# Designing a nanobody against an EthD domain

A tryptophan on one of the target's helices lies among methionine, phenylalanine and isoleucine side chains, with acidic residues nearby. This is the site on an EthD domain-containing protein from Xanthomonadales that a 119-residue nanobody is modelled against. All structures and outcomes here come from computed predictions, and no affinity was measured.

Target: MIRLNILYPNTPGTRFDIDYYLATHMPMAKRLFGDVLKEVTLEYGMAGVEPGSPPAYIMSCHMRFESIEAFMDAWSQIGEQLGGDIPNYTDAAPLIQFSRIVPFD

Starting nanobody: QVQLVESGGGLVQAGGSLRLSCAASGSIIYVYREGWYRQAPGKQRELVATIILGYFKNYADSVKGRFTISRDNAKNTVYLQMNSLKPEDTAVYYCRHISAEDDELYDYWGQGTQVTVSS

Predicted complex (target, then binder):
């Protein structure tokens, strides 16, 4: 089990259309991935740790897949649609990584 | 095995343009991150531009607005369009691919192509 983490930095001047992202982009992603996407968590930035400071990230997206290969196989089929939709909601340069899920009790 | 081959380098006057290409010799199936790095004499190799999953682009501050990374999916080739070149852009430029197989990451580098910008 792995996660794809997509973190959108809160850089001054960055456009991020959260309404489009939540109403159009992410529902399309969920539909196109189908059962390959095991779980999705979205986090909207609240604040930084300093009083009155803005959050470091506008939006954080965490998608769970069985493996990196399972994600890449799906992306090879749907990536043109999802990737091509990105300019419709943001001009940000997100930070992206694969993460292992570490059991913790 | 897989090798990355850069092309398109050369000598150009300041203000000019070059387009670098990176092609893979062999089959790399799950390339999720592609990038261009450069190394000037006496300096460490530095990131210039990356493209992740063919769509998420990131640039070093020194090249923003002047350089563009892109991918031709049909040709499986990554490009770096370099406009408004400056003498400080003089370096050997390296292509890098990161692929995934069996939840392991594999790192591939090209041999490099020289870019020289004269004043």
């Amino acid at each position: 089990m792995i996660r794809l983490n997509i973190l959108y930095p809160n850089t001054p001047g960055t456009r991020f259309d959260i309404d489009y992202y939540l109403a159009t982009h992410m529902p399309m992603a969920k539909r196109l991935f189908g059962d390959v996407l095991k779980e999705v968590t979205l986090e909207y930035g609240m604040a930084g740790v300093e009083p009155g400071s803005p959050p470091a990230y506008i939006m954080s997206c965490h998608m769970r897949f069985e493996s990196i290969e399972a994600f890449m196989d799906a992306w090879s089929q749907i990536g043109e649609q999802l990737g091509g939709d990105i300019p419709n909601y943001t001009d940000a340069a997100p930070l992206i990584q694969f993460s292992r899920i570490v059991p913790f009790d | 095995q897989v090798q990355l081959v850069e092309s398109g380098g050369g000598l150009v006057q300041a203000g000019g343009s070059l387009r670098l290409s990176c092609a893979a010799s062999g089959s790399i199936i799950y390339v999720y991150r592609e990038g261009w790095y450069r190394q000037a004499p006496g300096k460490q190799r530095e990131l210039v531009a990356t493209i992740i999953l063919g769509y998420f682009k990131n640039y070093a501050d020194s090249v923003k607005g002047r350089f563009t990374i892109s991918r031709d999916n049909a040709k499986n080739t990554v490009y770096l369009q370099m406009n408004s070149l400056k003498p400080e852009d003089t370096a050997v430029y390296y292509c890098r691919h990161i692929s995934a197989e069996d939840d392991e990451l594999y790192d591939y580098w090209g041999q490099g192509t020289q870019v020289t910008v004269s004043s």

Residues are numbered sequentially along each chain, without an antibody numbering scheme. Mutations are always in the binder, whose binding loops are CDR1, CDR2 and CDR3. Each candidate is built on the baseline, the best design so far, and compared with it.

## Y55R and K57L

In CDR2, Tyr55 lies against the target's helical Trp75, Gly79, Glu80 and Gly83, while Lys57 grazes target Ala93. What happens when they become arginine and leucine?

Result: Predicted binding is essentially unchanged, and the baseline stays. Arg55 keeps only Gly83, and Leu57 has no lasting contact. Gains elsewhere, including a hydrogen bond from binder Tyr32 to the target's Ile96 backbone, may offset the losses.

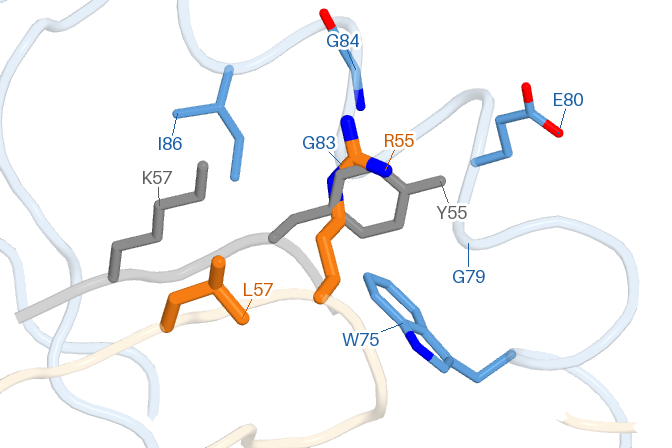
Y55R and K57L near target Trp75, Glu80 and Gly83, with old side chains gray, new ones orange and target residues blue. Dashes in these pictures mark polar contacts in a single prediction; the text follows the consensus of the predictions, so the two can differ.

## K57S

Binder Lys57 only brushes target Ala93. Does a short, uncharged serine make a difference?

Result: The modelled interaction holds level, so lysine stays. Serine brushes Ala93 too, suggesting that the long, charged side chain contributes little.

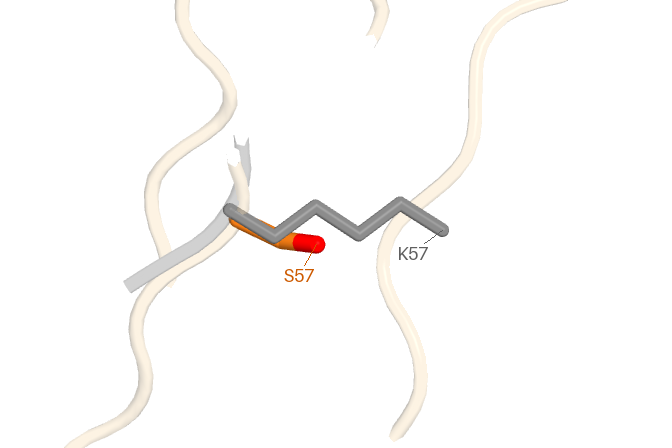
K57S, with no target residue close enough to draw.

## I52L, K57Y and D103Q

Binder Ile52 rests on the target's strand residue Ile96, and Lys57 skims Ala93. In CDR3, Asp103 touches target Ser67 and hydrogen-bonds to the Ile68 backbone. How do leucine, tyrosine and glutamine fare in their places?

Result: The combination is predicted to impair binding and is dropped. It yields no reliable pose, so contacts cannot show which mutation is responsible.

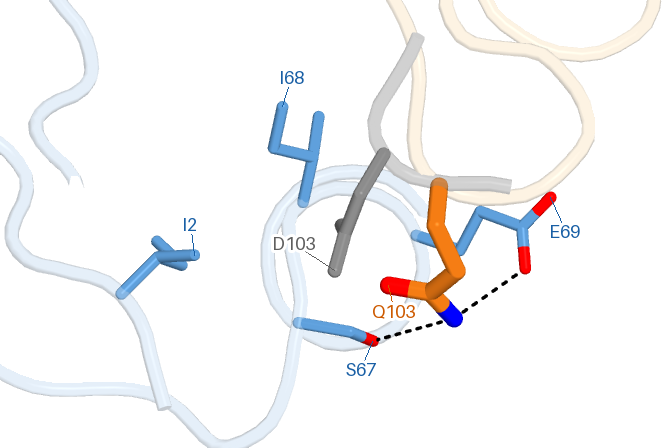
D103Q near target Ser67, Ile68 and Glu69.

## A100V

Ala100 in CDR3 touches the target's helical Ile68. What do valine's two extra methyl groups do?

Result: They bring a predicted gain, and A100V joins the baseline. Val100 reaches target Met72 as well as Ile68, probably filling spare hydrophobic space. Binder Tyr32 leaves Met72 and hydrogen-bonds to the Ile96 backbone, while binder Asn58 meets Ala93 and Asp103 bonds to the Glu69 backbone.

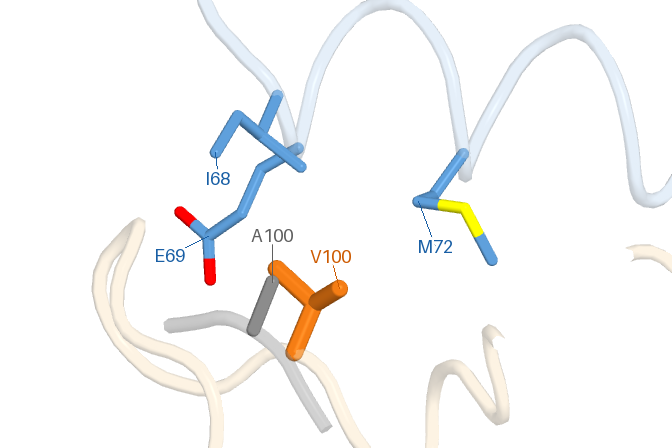
A100V beside target Ile68, Glu69 and Met72.

## Y32H

Tyr32 in CDR1 lies on target Ile96 and Phe98 and hydrogen-bonds to the Ile96 backbone. What follows from a switch to histidine?

Result: The modelled interaction gets weaker, and tyrosine is retained. His32 touches only Phe98. A smaller, more polar ring seems a poorer cover for these nonpolar strand residues.

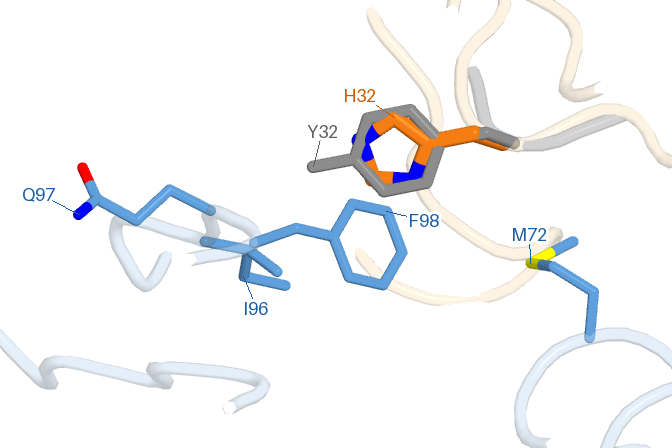
Y32H near target Met72, Ile96 and Phe98.

## Y55G and N58Y

Binder Tyr55 spans target Trp75, Gly79, Glu80, Gly83 and Gly84, and Asn58 touches Ala93. What if CDR2 gives up a ring at 55 and acquires one at 58?

Result: This is a predicted loss, so neither mutation is kept. Tyr58 adds packing and a backbone hydrogen bond at target Pro94, but Gly55 makes no stable contact, and binder Ile52 and Val100 lose Ile96 and Met72 respectively. The losses may outweigh the additions, though neither mutation is tested alone.

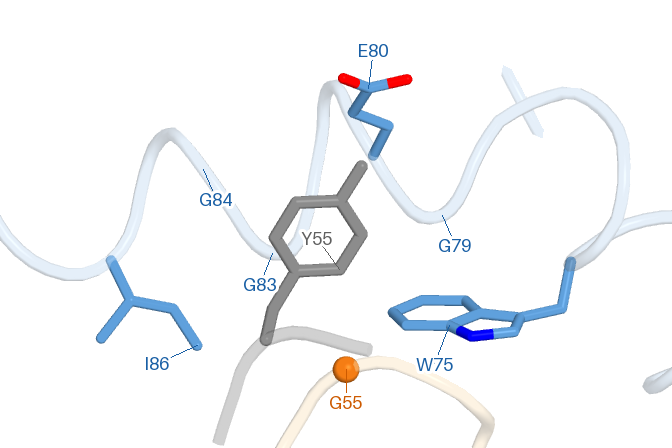
Y55G near target Trp75, Gly79, Glu80, Gly83 and Gly84.

## K57L and D103N

Binder Lys57 grazes target Ala93. Asp103 sits against target Ser67 and Ile68 and bonds to the backbone of Ile68 and Glu69, close to Glu69's negative charge. How does leucine at 57 with a neutral amide at 103 compare?

Result: Predicted binding stays about the same, as does the baseline. Leu57 still grazes Ala93. Asn103 preserves the backbone bonds and removes the charge repulsion but gives up the packing, effects that may cancel.

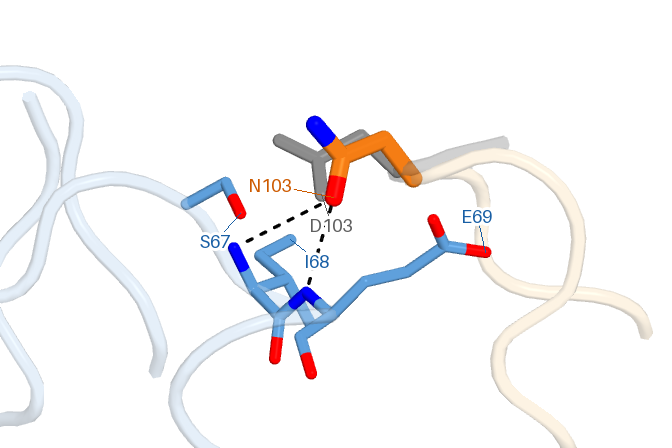
D103N beside target Ser67, Ile68 and Glu69.

## L53Y and Y55R

Leu53 in CDR2 nestles against target Phe71, Met72 and Trp75, with its backbone hydrogen-bonded to Trp75. Binder Tyr55 covers the stretch from Trp75 to Gly84. What do tyrosine at 53 and arginine at 55 do together?

Result: The predicted loss is large, and the pair is discarded. No dependable pose emerges. Since Y55R was tolerated in another combination, suspicion falls on Tyr53, whose bulk and hydroxyl may not suit this hydrophobic spot.

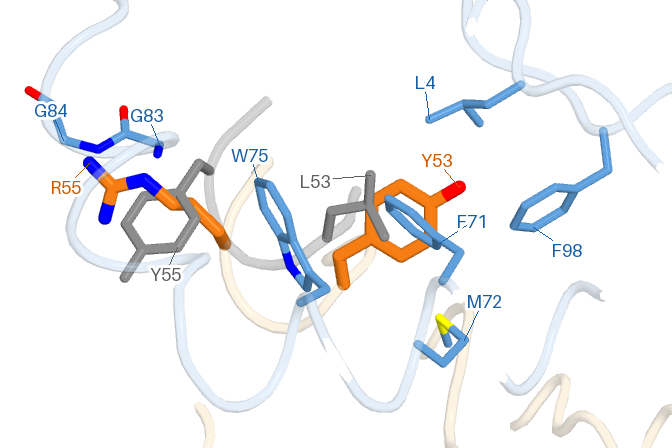
L53Y and Y55R near target Phe71, Met72, Trp75 and Gly83.

## F56A

Phe56 in CDR2 contacts target Ile86, Pro94 and Ile96. What is the effect of trimming it to alanine?

Result: F56A is predicted to impair binding and is not kept. Ala56 reaches only Pro94, and binder Asn58 loses Ala93. The ring probably matters because it bridges the nonpolar surface between a helix and a strand.

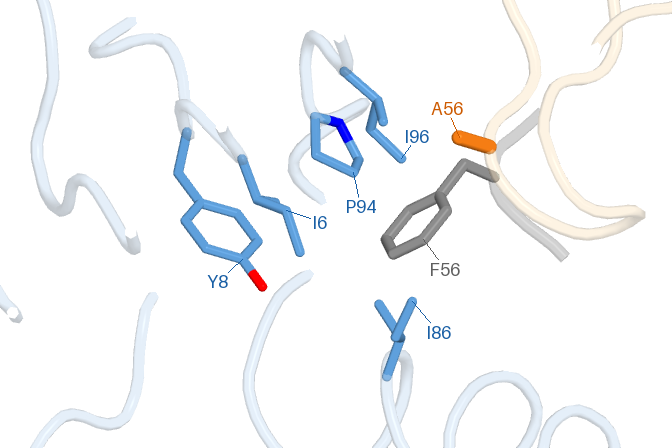
F56A near target Ile86, Pro94 and Ile96.

## I52F, L53F and D102R

Binder Ile52 touches target Ile96, and Leu53 meets Phe71, Met72 and Trp75. The backbone of CDR3's Asp102 bonds to target Glu69, placing like charges close together. How do two phenylalanines and a charge reversal fare?

Result: The modelled interaction weakens, leaving the baseline in place. Phe52 has no steady partner. Phe53 gains Ile96 and Phe98 but loses Met72 and the hydrogen bond to Trp75. Arg102 keeps the backbone bond without forming a salt bridge. The larger rings may reseat CDR2 unfavorably, but the three effects cannot be separated.

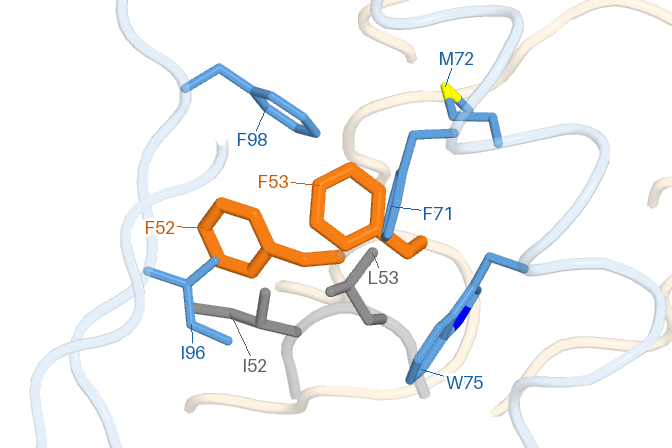
I52F and L53F near target Phe71, Met72, Trp75, Ile96 and Phe98.

## Y30F and N58G

Tyr30 in CDR1 lies on target Met72 and Asp73 and hydrogen-bonds to Asp73, while binder Asn58 touches Ala93. What happens without the hydroxyl at 30 and the side chain at 58?

Result: A predicted loss rules out the pair. Phe30 contacts Glu69, Met72 and Asp73 but cannot make the hydrogen bond, and Gly58 loses Ala93. Either change could be responsible.

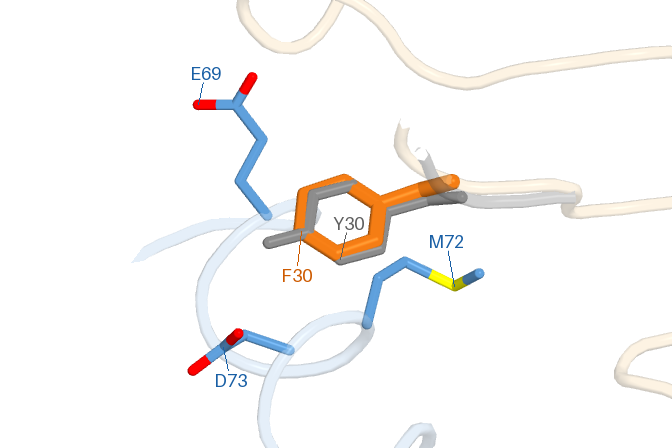
Y30F beside target Glu69, Met72 and Asp73.

## Y32F

Binder Tyr32 covers target Ile96 and Phe98 and bonds to the Ile96 backbone. What does removing this hydroxyl do?

Result: The modelled interaction gets stronger, and Y32F is carried forward. Phe32 forgoes the hydrogen bond, keeps both packing partners and adds target Met72. Taken with the histidine result, this suggests that nonpolar coverage is worth more here than a polar group.

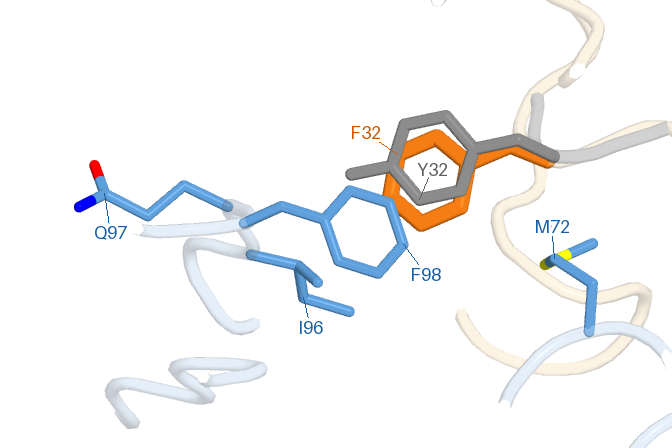
Y32F near target Met72, Ile96 and Phe98.

## Y30K and L105K

Binder Tyr30 rests on target Met72 and Asp73, hydrogen-bonding to the latter. Leu105 in CDR3 lightly touches target Phe98. How does this acidic target respond to two lysines?

Result: The pair is predicted to impair binding and is set aside. Lys30 forms salt bridges with Glu69 and Asp73 and still touches Met72, but Lys105 has no lasting contact and binder Val100 loses Met72. Exposed salt bridges compete with water and may not repay the lost nonpolar contact.

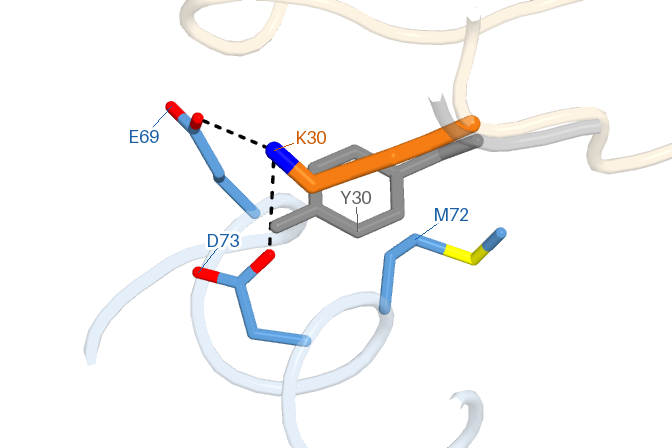
Y30K beside target Glu69, Met72 and Asp73.

## I52M and L53Y

Binder Ile52 sits on target Ile96, and Leu53 on Phe71, Met72 and Trp75. What comes of pairing a flexible methionine at 52 with tyrosine at 53?

Result: The modelled interaction gets far weaker, and the baseline stands. No trustworthy pose is found. L53Y is common to this candidate and the earlier large loss, which points to a poor fit for tyrosine without isolating it.

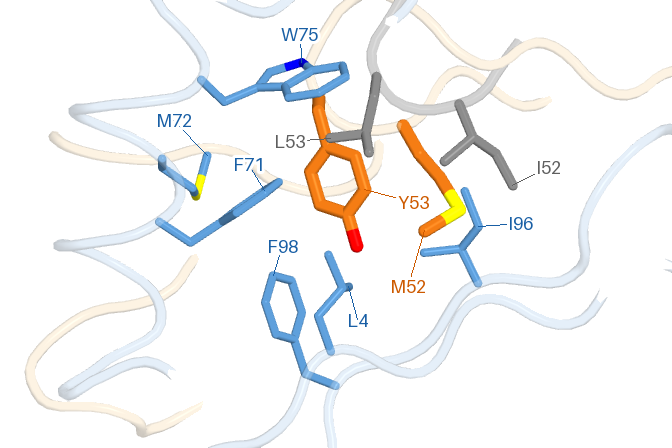
I52M and L53Y near target Phe71, Met72, Trp75 and Ile96.

## D103S

Binder Asp103 touches target Ser67 and Ile68 and bonds to the backbone of Ile68 and Glu69. How does a shorter, neutral serine compare?

Result: Serine gives a predicted loss, so aspartate remains. Ser103 bonds to Glu69 but loses its hold on Ser67 and Ile68. Asparagine kept the Ile68 bond and was tolerated, so reaching the backbone at this helix end probably matters more than charge.

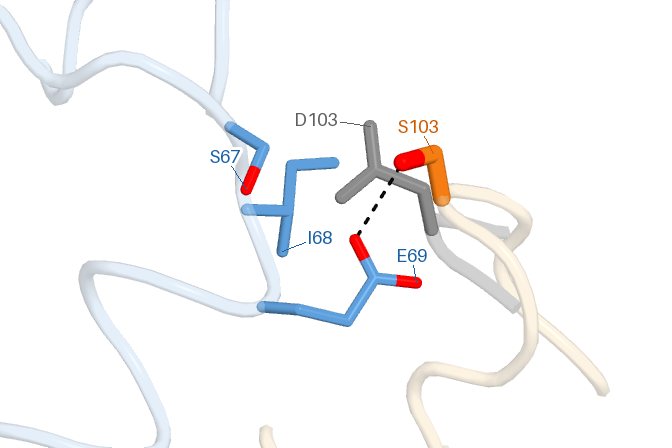
D103S beside target Ser67, Ile68 and Glu69.

## F56V, V100T and D103T

Binder Phe56 spans target Ile86, Pro94 and Ile96, Val100 touches Ile68 and Met72, and Asp103 engages Ser67 through Glu69. What do valine and two threonines make of these sites?

Result: They are predicted to impair binding severely and are rejected. Val56 keeps only Pro94, Thr100 only Ile68, and Thr103 only a bond from its backbone to Glu69. Contact thins at all three positions, and the costs plausibly add up.

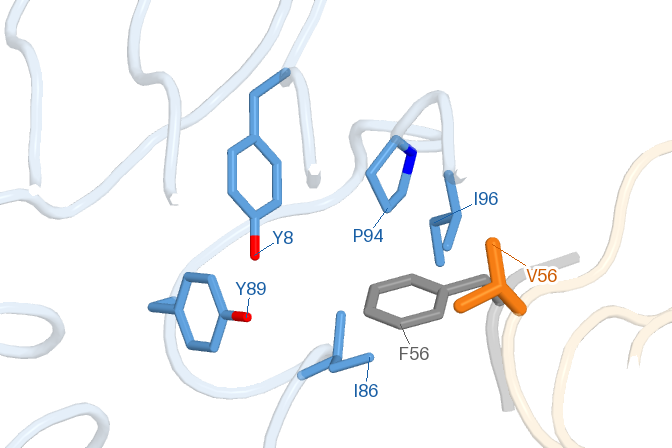
F56V near target Ile86, Pro94 and Ile96.

## K57L

Binder Lys57 makes only glancing contact with target Ala93. What does leucine do on its own?

Result: There is no appreciable predicted change, and the mutation is not adopted. Leu57 makes the same glancing contact, consistent with a position at the interface's edge.

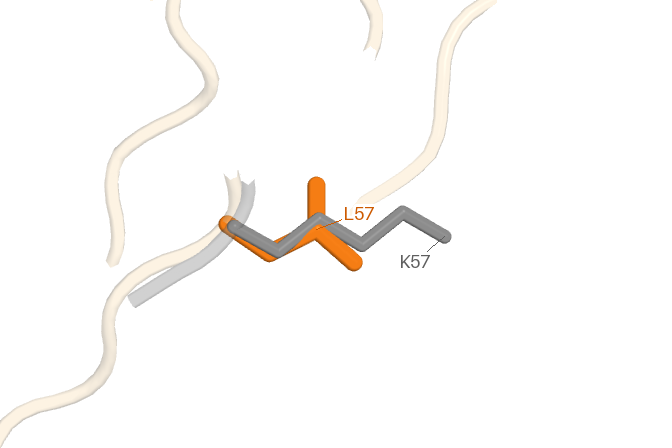
K57L, with no target residue within drawing range.

## E34M and K57L

Glu34 in CDR1 has no steady contact with the target, and binder Lys57 skims Ala93. What if both charged residues become hydrophobic?

Result: The pair is predicted to improve binding, and both enter the baseline. Because K57L alone was neutral, E34M probably supplies the gain, alone or with Leu57. The contacts do not explain it: Met34 stays off the target, and Leu57 still skims Ala93.

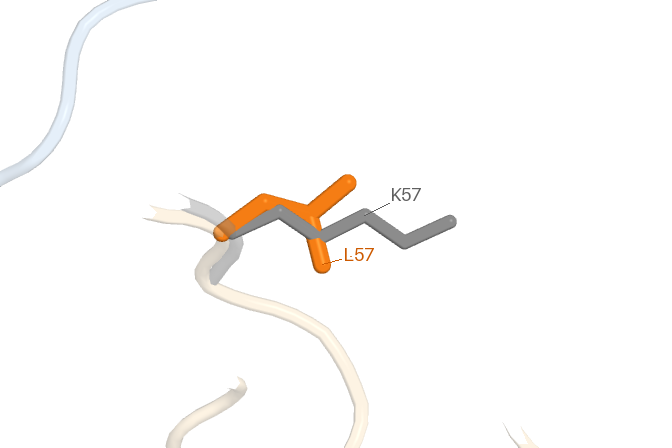
K57L, shown without target residues because none is close enough.

## I29K, S99L and D107S

Ile29 in CDR1 and Ser99 and Asp107 in CDR3 all lack stable target contacts. Do lysine, leucine and serine at these positions matter?

Result: The trio brings a predicted gain and becomes the baseline. Lys29 grazes target Glu69, while Leu99 and Ser107 remain out of contact. Binder Tyr30 now packs against Glu69, and Leu105 against Phe98. A less negative binder or subtly shifted loops could explain this, but no single mutation can be credited.

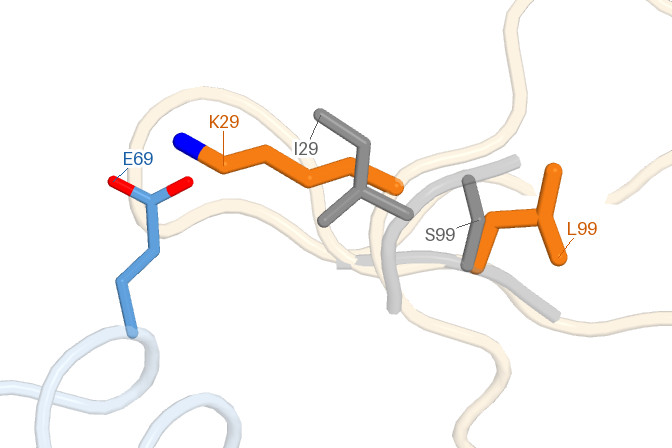
I29K and S99L, with target Glu69.

## The resulting design

The best design carries I29K, Y32F, E34M, K57L, S99L, A100V and D107S. It is predicted to bind far better than the starting nanobody, and its interface is modelled with confidence.

Final nanobody: QVQLVESGGGLVQAGGSLRLSCAASGSIKYVFRMGWYRQAPGKQRELVATIILGYFLNYADSVKGRFTISRDNAKNTVYLQMNSLKPEDTAVYYCRHILVEDDELYSYWGQGTQVTVSS

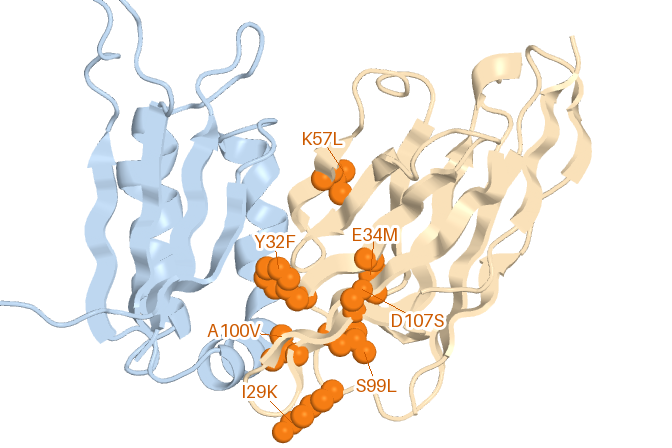
The final complex, with the target pale blue, the binder pale orange and side chains that differ from the start as orange spheres.

## What this target wants from a binder

The predictions favor well-fitted nonpolar side chains across the target's helices and strands. In the binder, that means phenylalanine at 32 over Met72, Ile96 and Phe98, valine at 100 against Ile68 and Met72, and phenylalanine at 56 across Ile86, Pro94 and Ile96. Binder Leu53 beside Trp75 and Ile52 on Ile96 appear worth preserving, although they were only changed in combinations.

At the rim, the models favor binder Tyr30 bonded to target Asp73, and aspartate or asparagine at 103 to reach the Ile68 and Glu69 backbone. Binder position 55 appears to accept tyrosine or arginine, and 57 is permissive. Positions with little or no contact also deserve attention, since both such groups of mutations that were kept removed an acidic residue.

The predictions argue against histidine at 32, small side chains at 56, serine at 103 and, less directly, aromatic rings at 53. An added salt bridge or hydrogen bond is no assurance of a predicted gain when packing is lost elsewhere.